User: The target is a small nuclear ribonucleoprotein (RUXX) from Nitrososphaerota. Its surface mixes hydrophobic and charged side chains, so how can a nanobody cover the greasy parts without stranding polar groups?

Target: MSQTTAAKRPLTTLQKNVKKTVIVRLKNEVEYKGKMKNVDSYMNLIMTEAEELVNGKIVGKFARAILRGNNVLFIKLEDEI

Starting nanobody: QVQLVESGGGVVQPGRSLRLSCAASGFTFSLNAMGWYRQAPGKQRELVASIGFSGSSTNYADSVKGRFTISRDNSKNTMYLQMNSLKPEDTAVYYCATSLFLLLGSTTYWGQGTQVTVSS

Model: It needs to match shape and replace the hydrogen bonds that displaced water provides. All structures and outcomes here are predicted, not measured, and real binding may differ. Numbering runs sequentially along each chain, without an antibody scheme. Each variant is compared with the template, the best design so far.

User: What do L102W and T107H do in CDR3?

Model: The score is essentially unchanged, so the template stays. Neither position holds a steady target contact before or after, although binder Phe101 gains packing against target Ala6.

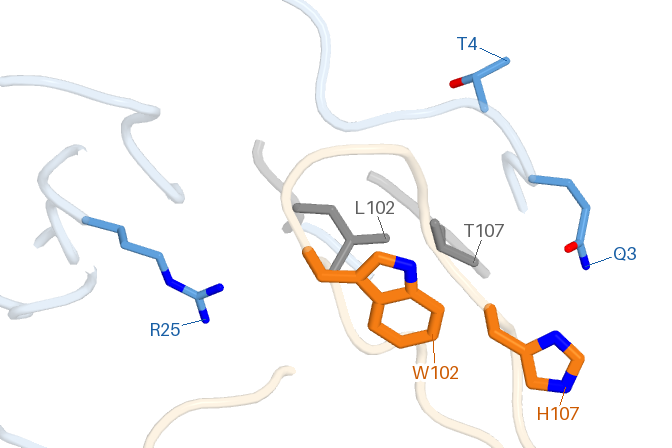
L102W and T107H near target Gln3, Thr4 and Arg25, with old side chains gray, new ones orange and target residues blue. Only one of the repeated predictions is pictured each time, with dashes for its possible hydrogen bonds; only those that persist from model to model count as bonds in the text.

User: And F53Y in CDR2?

Model: It is expected to be a much weaker binder. Phe53 lies against target Thr21, Ile23, Lys33, Leu77 and Glu78, and pairs its backbone with Glu78. With tyrosine, no reliable arrangement emerges, suggesting that this largely nonpolar patch cannot accommodate the hydroxyl.

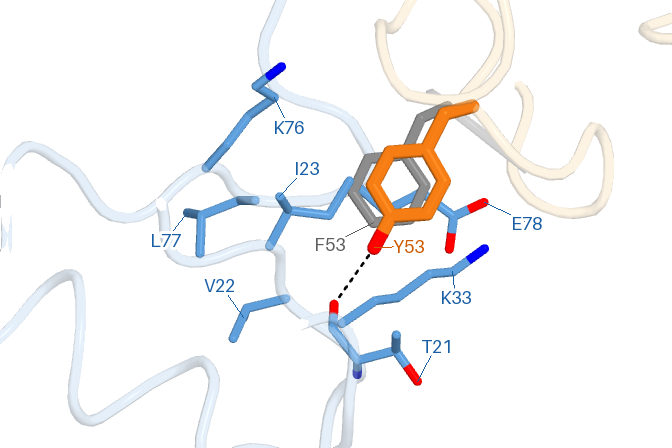
F53Y among target Thr21, Ile23, Lys33, Leu77 and Glu78.

User: What about S106R in CDR3?

Model: That is a predicted gain, and it becomes the template. Serine only grazes target Thr5, whereas the longer arginine hydrogen-bonds to the backbone of target Ile81. Its positive charge may also suit that acidic end of the chain.

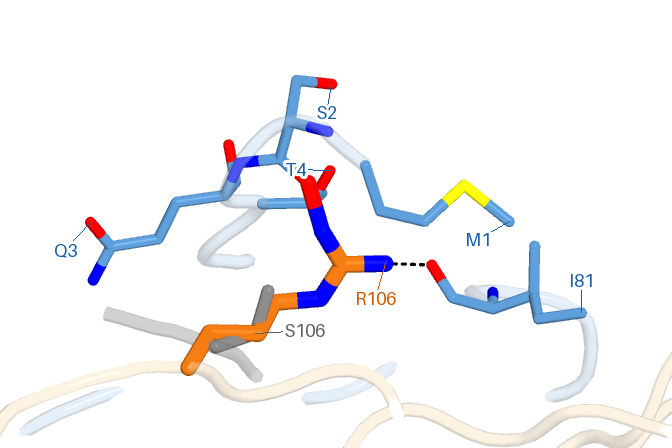
S106R near target Gln3, Thr4 and Ile81, with the old binder laid onto the new pose.

User: Suppose G35Q in CDR1 accompanies G52S in CDR2?

Model: The pair is predicted to destabilize the complex severely. Gly35 sits just within reach of target Ile81, and Gly52 of target Glu78 and Asp79. The variant cannot be placed confidently. Added side chains may crowd this tail, but neither mutation is isolated.

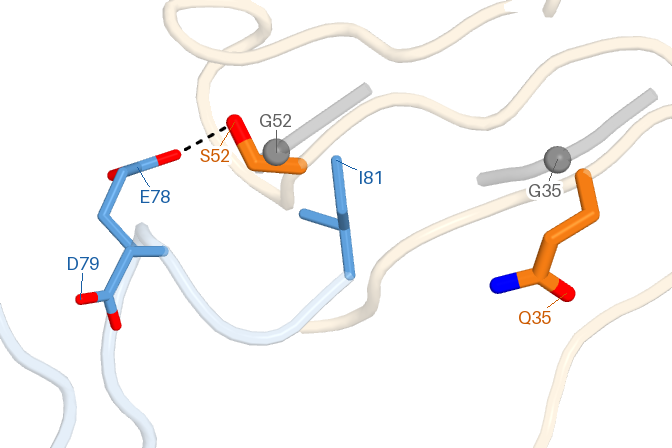
G35Q and G52S beside target Glu78, Asp79 and Ile81.

User: And G52S with F101Y in CDR3?

Model: This variant is inferior by the score. Ser52 packs against target Glu78 and Asp79. Tyr101 keeps the contact with target Phe74, adds Lys76 and hydrogen-bonds to Glu80, which also forms a salt bridge with binder Arg106. However, binder Leu31 loses target Ile23, and binder Phe53 loses Val22 and Leu77. The polar additions may not repay that lost hydrophobic packing.

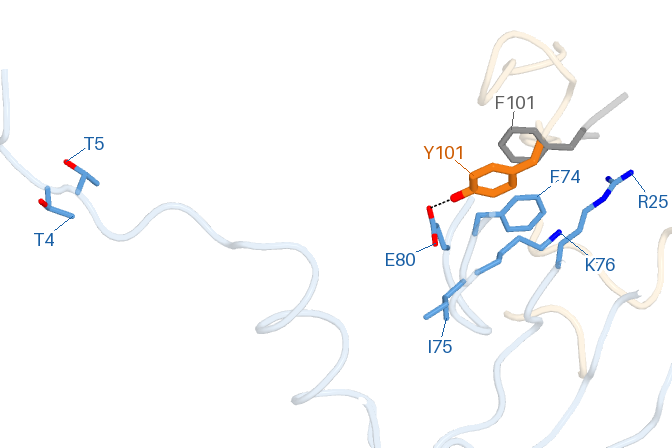
F101Y with target Phe74, Lys76 and Glu80.

User: How does G52N fare alone?

Model: It brings a large predicted loss. Glycine's light contact with target Glu78 and Asp79 gives way to an uncertain binding mode, probably because asparagine needs more room than is available.

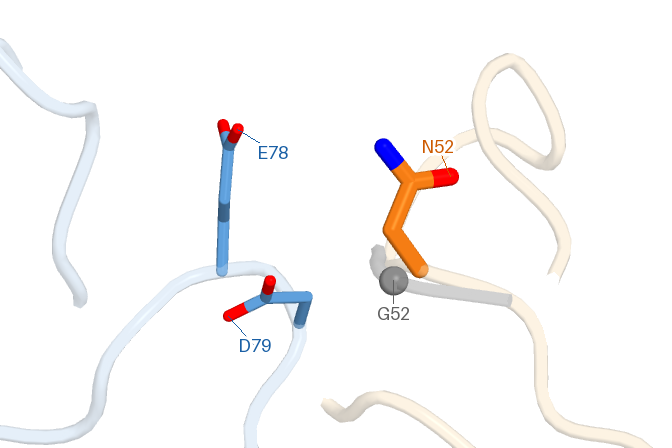
G52N next to target Glu78 and Asp79.

User: What happens with A33L in CDR1?

Model: A far weaker binder is expected. Alanine's methyl group rests against target Asp79 and Ile81, while the leucine variant finds no dependable fit. The space seems too tight for a branched side chain.

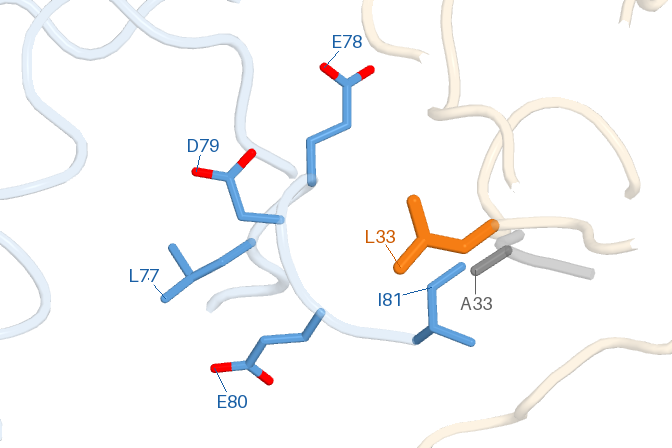
A33L facing target Asp79, Glu80 and Ile81.

User: And its neighbours, N32L and M34F?

Model: Together they are far inferior by the score. Asn32 hydrogen-bonds to target Lys76, and Met34 skims target Ile81. Leucine's side chain cannot make that bond, and phenylalanine might disturb the loop, but without a trustworthy structure the blame stays unassigned.

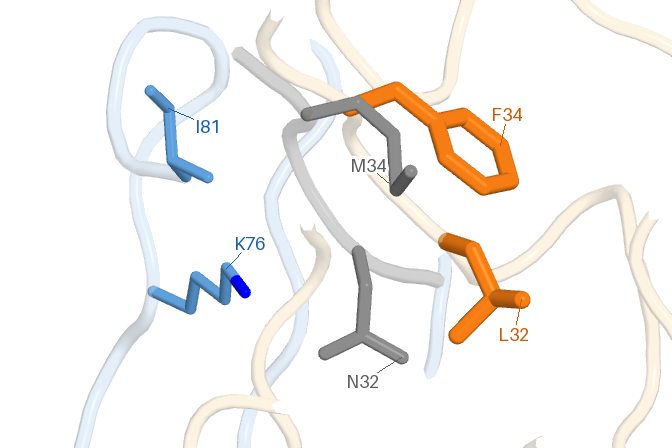
N32L and M34F with target Lys76 and Ile81.

User: What about A33K with G52S?

Model: The predicted loss is large, and the variant's placement is unresolved. Ala33 and Gly52 border the target's acidic tail around Asp79, where lysine offers a complementary charge. Bulk may outweigh that attraction, consistent with A33L, though Ser52 could contribute.

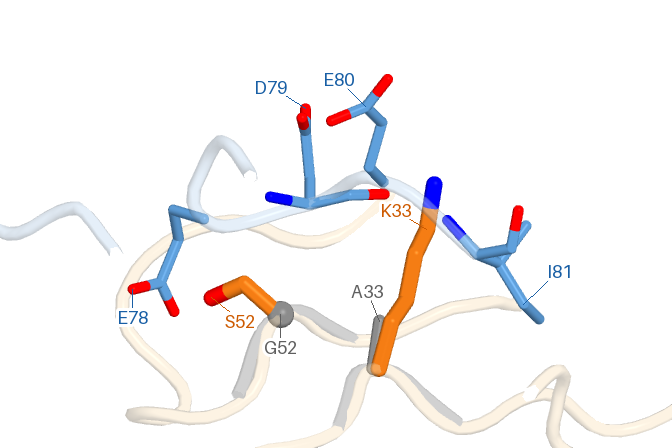
A33K and G52S near target Glu78 through Ile81, with the variant laid onto the earlier design's pose.

User: In CDR3, what do L103G and G105L do?

Model: They are predicted to stabilize the complex, and both join S106R in the template. Neither position had a steady contact. Now Leu105 packs against target Gln3, and Gly103 brushes target Arg25, Glu29, Leu73 and Phe74. Between them, Leu104 gains a backbone hydrogen bond with target Ala6 and packing against Leu73, while binder Phe101 also meets Ala6. Relocating the flexible glycine may let the loop settle, though the credit belongs to the pair.

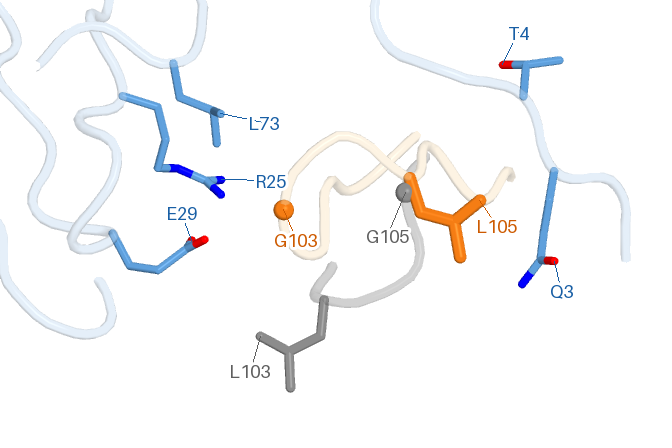
L103G and G105L near target Gln3, Arg25, Glu29 and Leu73, with the old binder laid onto the new pose.

User: And L104R, between those two?

Model: It scores about level with the template, which keeps leucine. Both residues pair their backbone with target Ala6 and touch target Leu73. Arginine adds hydrogen bonds to the backbones of both, perhaps only offsetting the cost of shedding water.

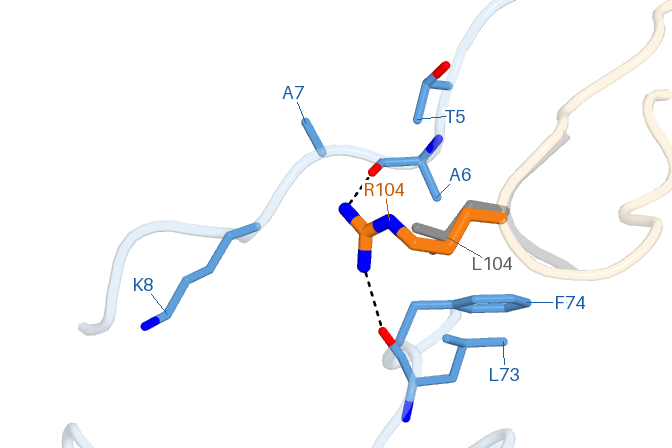
L104R alongside target Ala6, Leu73 and Phe74.

User: How about G35Y with R106N?

Model: That variant is expected to bind far more weakly, and no convincing complex forms. In the template, Gly35 lies near target Ile81, and Arg106 bonds to the backbones of target Thr4 and Ile81. Tyrosine may crowd the tail, asparagine may fall short of it, or both.

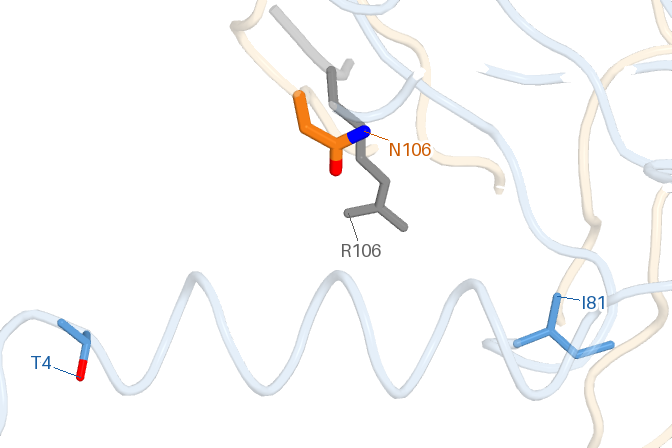
R106N with target Thr4 and Ile81.

User: What follows from F53L and G55P in CDR2?

Model: A large predicted loss follows, and the binder shifts. Leu53 retains target Ile23, Lys33 and Glu78 but loses Thr21, Val22, Leu77 and the hydrogen bonds to Glu78. Pro55 lacks glycine's faint contact with Glu78. Binder Ser54 also releases Glu78, and binder Thr28 leaves target Gly56. New contacts from binder Ser99 and Phe101 apparently cannot compensate. Either the smaller side chain or proline's rigidity could be responsible.

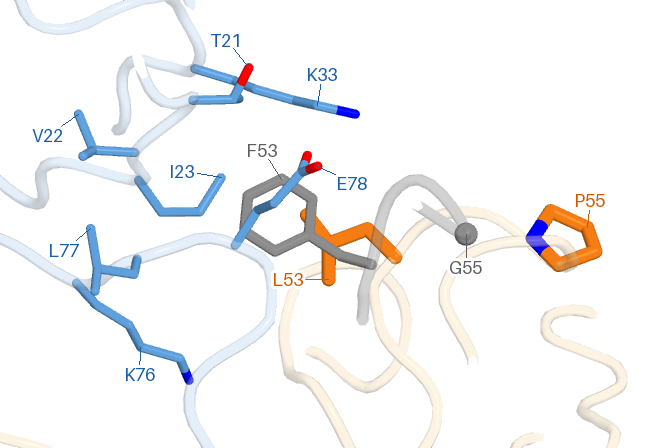
F53L and G55P near target Thr21, Val22, Ile23, Lys33 and Glu78.

User: What if R106S restores the serine?

Model: It is inferior by the score. Backbone pairing with target Thr4 survives, but the bond to target Ile81 disappears, and binder Phe53 loses target Leu77. This supports the idea that arginine's reach matters.

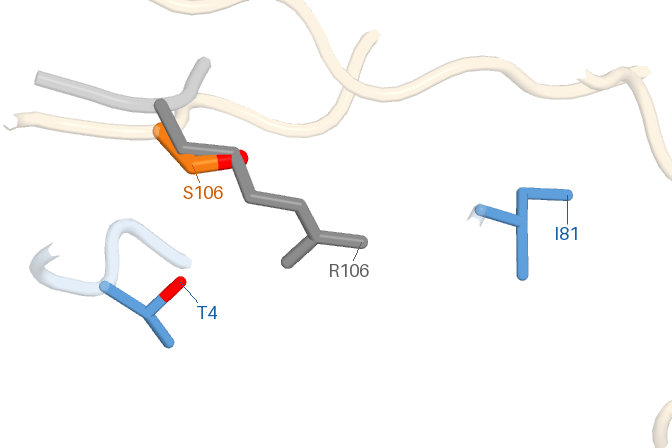
R106S with target Thr4 and Ile81.

User: And S57K in CDR2 with L104F?

Model: The combination is predicted to destabilize the complex. Lys57 turns marginal contact with target Glu78 and Asp79 into packing, plus a salt bridge to Asp79. Phe104 keeps target Leu73 and the backbone bond to Ala6, but no longer packs against Ala6. These contacts do not clearly explain the loss.

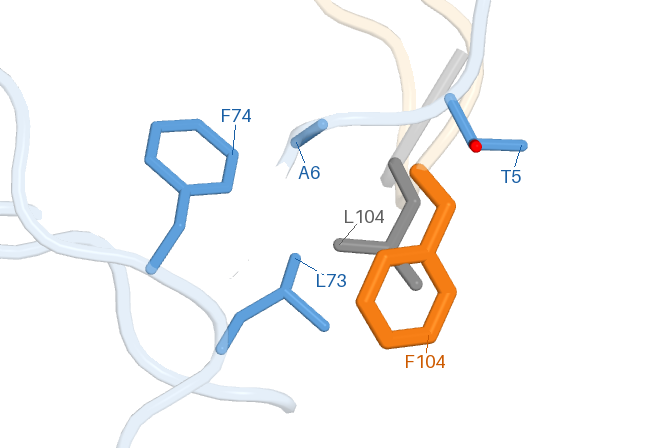
L104F beside target Ala6, Leu73 and Phe74.

User: What does S99L do in CDR3?

Model: It is expected to be a stronger binder and becomes the template. Serine scarcely reaches target Ile81, whereas leucine packs against Glu80 and Ile81, plausibly burying more nonpolar surface. Binder Phe101 gains target Ala7 and Arg9, and binder Leu104 pairs its backbone with Ala7. In exchange, binder Thr28, Ala33 and Phe53 lose target Gly56, Ile81 and Leu77, respectively.

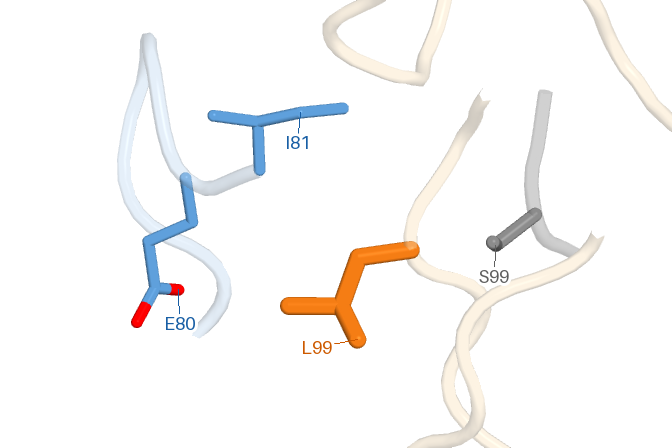
S99L against target Glu80 and Ile81.

User: Which design is best overall?

Model: The one carrying S99L, L103G, G105L and S106R, which is far superior to the start by the score and has a confidently predicted interface.

Its sequence: QVQLVESGGGVVQPGRSLRLSCAASGFTFSLNAMGWYRQAPGKQRELVASIGFSGSSTNYADSVKGRFTISRDNSKNTMYLQMNSLKPEDTAVYYCATLLFLGLLRTTYWGQGTQVTVSS

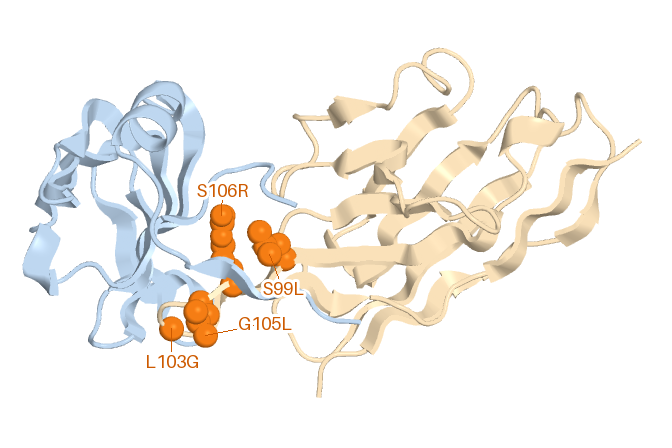
The whole final complex, with the target pale blue, the binder pale orange and side chains that differ from the start as orange spheres.

User: So what does this target want from a binder?

Model: The predictions favor hydrophobic contact around target Ile23, supplied by binder Phe53 and Leu31. Small polar groups surround it, with binder Asn32, Ser54 and Ser57 hydrogen-bonding to target Lys76, Glu78 and Asp79, respectively.

In CDR3, they favor Leu99 against target Ile81, an aromatic Phe101 on target Phe74, and the Gly103 and Leu105 combination, in a loop that pairs its backbone with the target's N-terminal segment. Binder position 106 suits a long, positive arginine, which in the final model bonds to target Thr5 and Ala6 and forms a salt bridge with Glu80, despite nearby Arg9.

They disfavor tyrosine at binder position 53 and bulk at 33 or 52. Gly35 also seems best kept, though its replacements appear only in pairs. Extra hydrogen bonds or salt bridges are no assurance of a predicted gain, especially when existing packing is lost.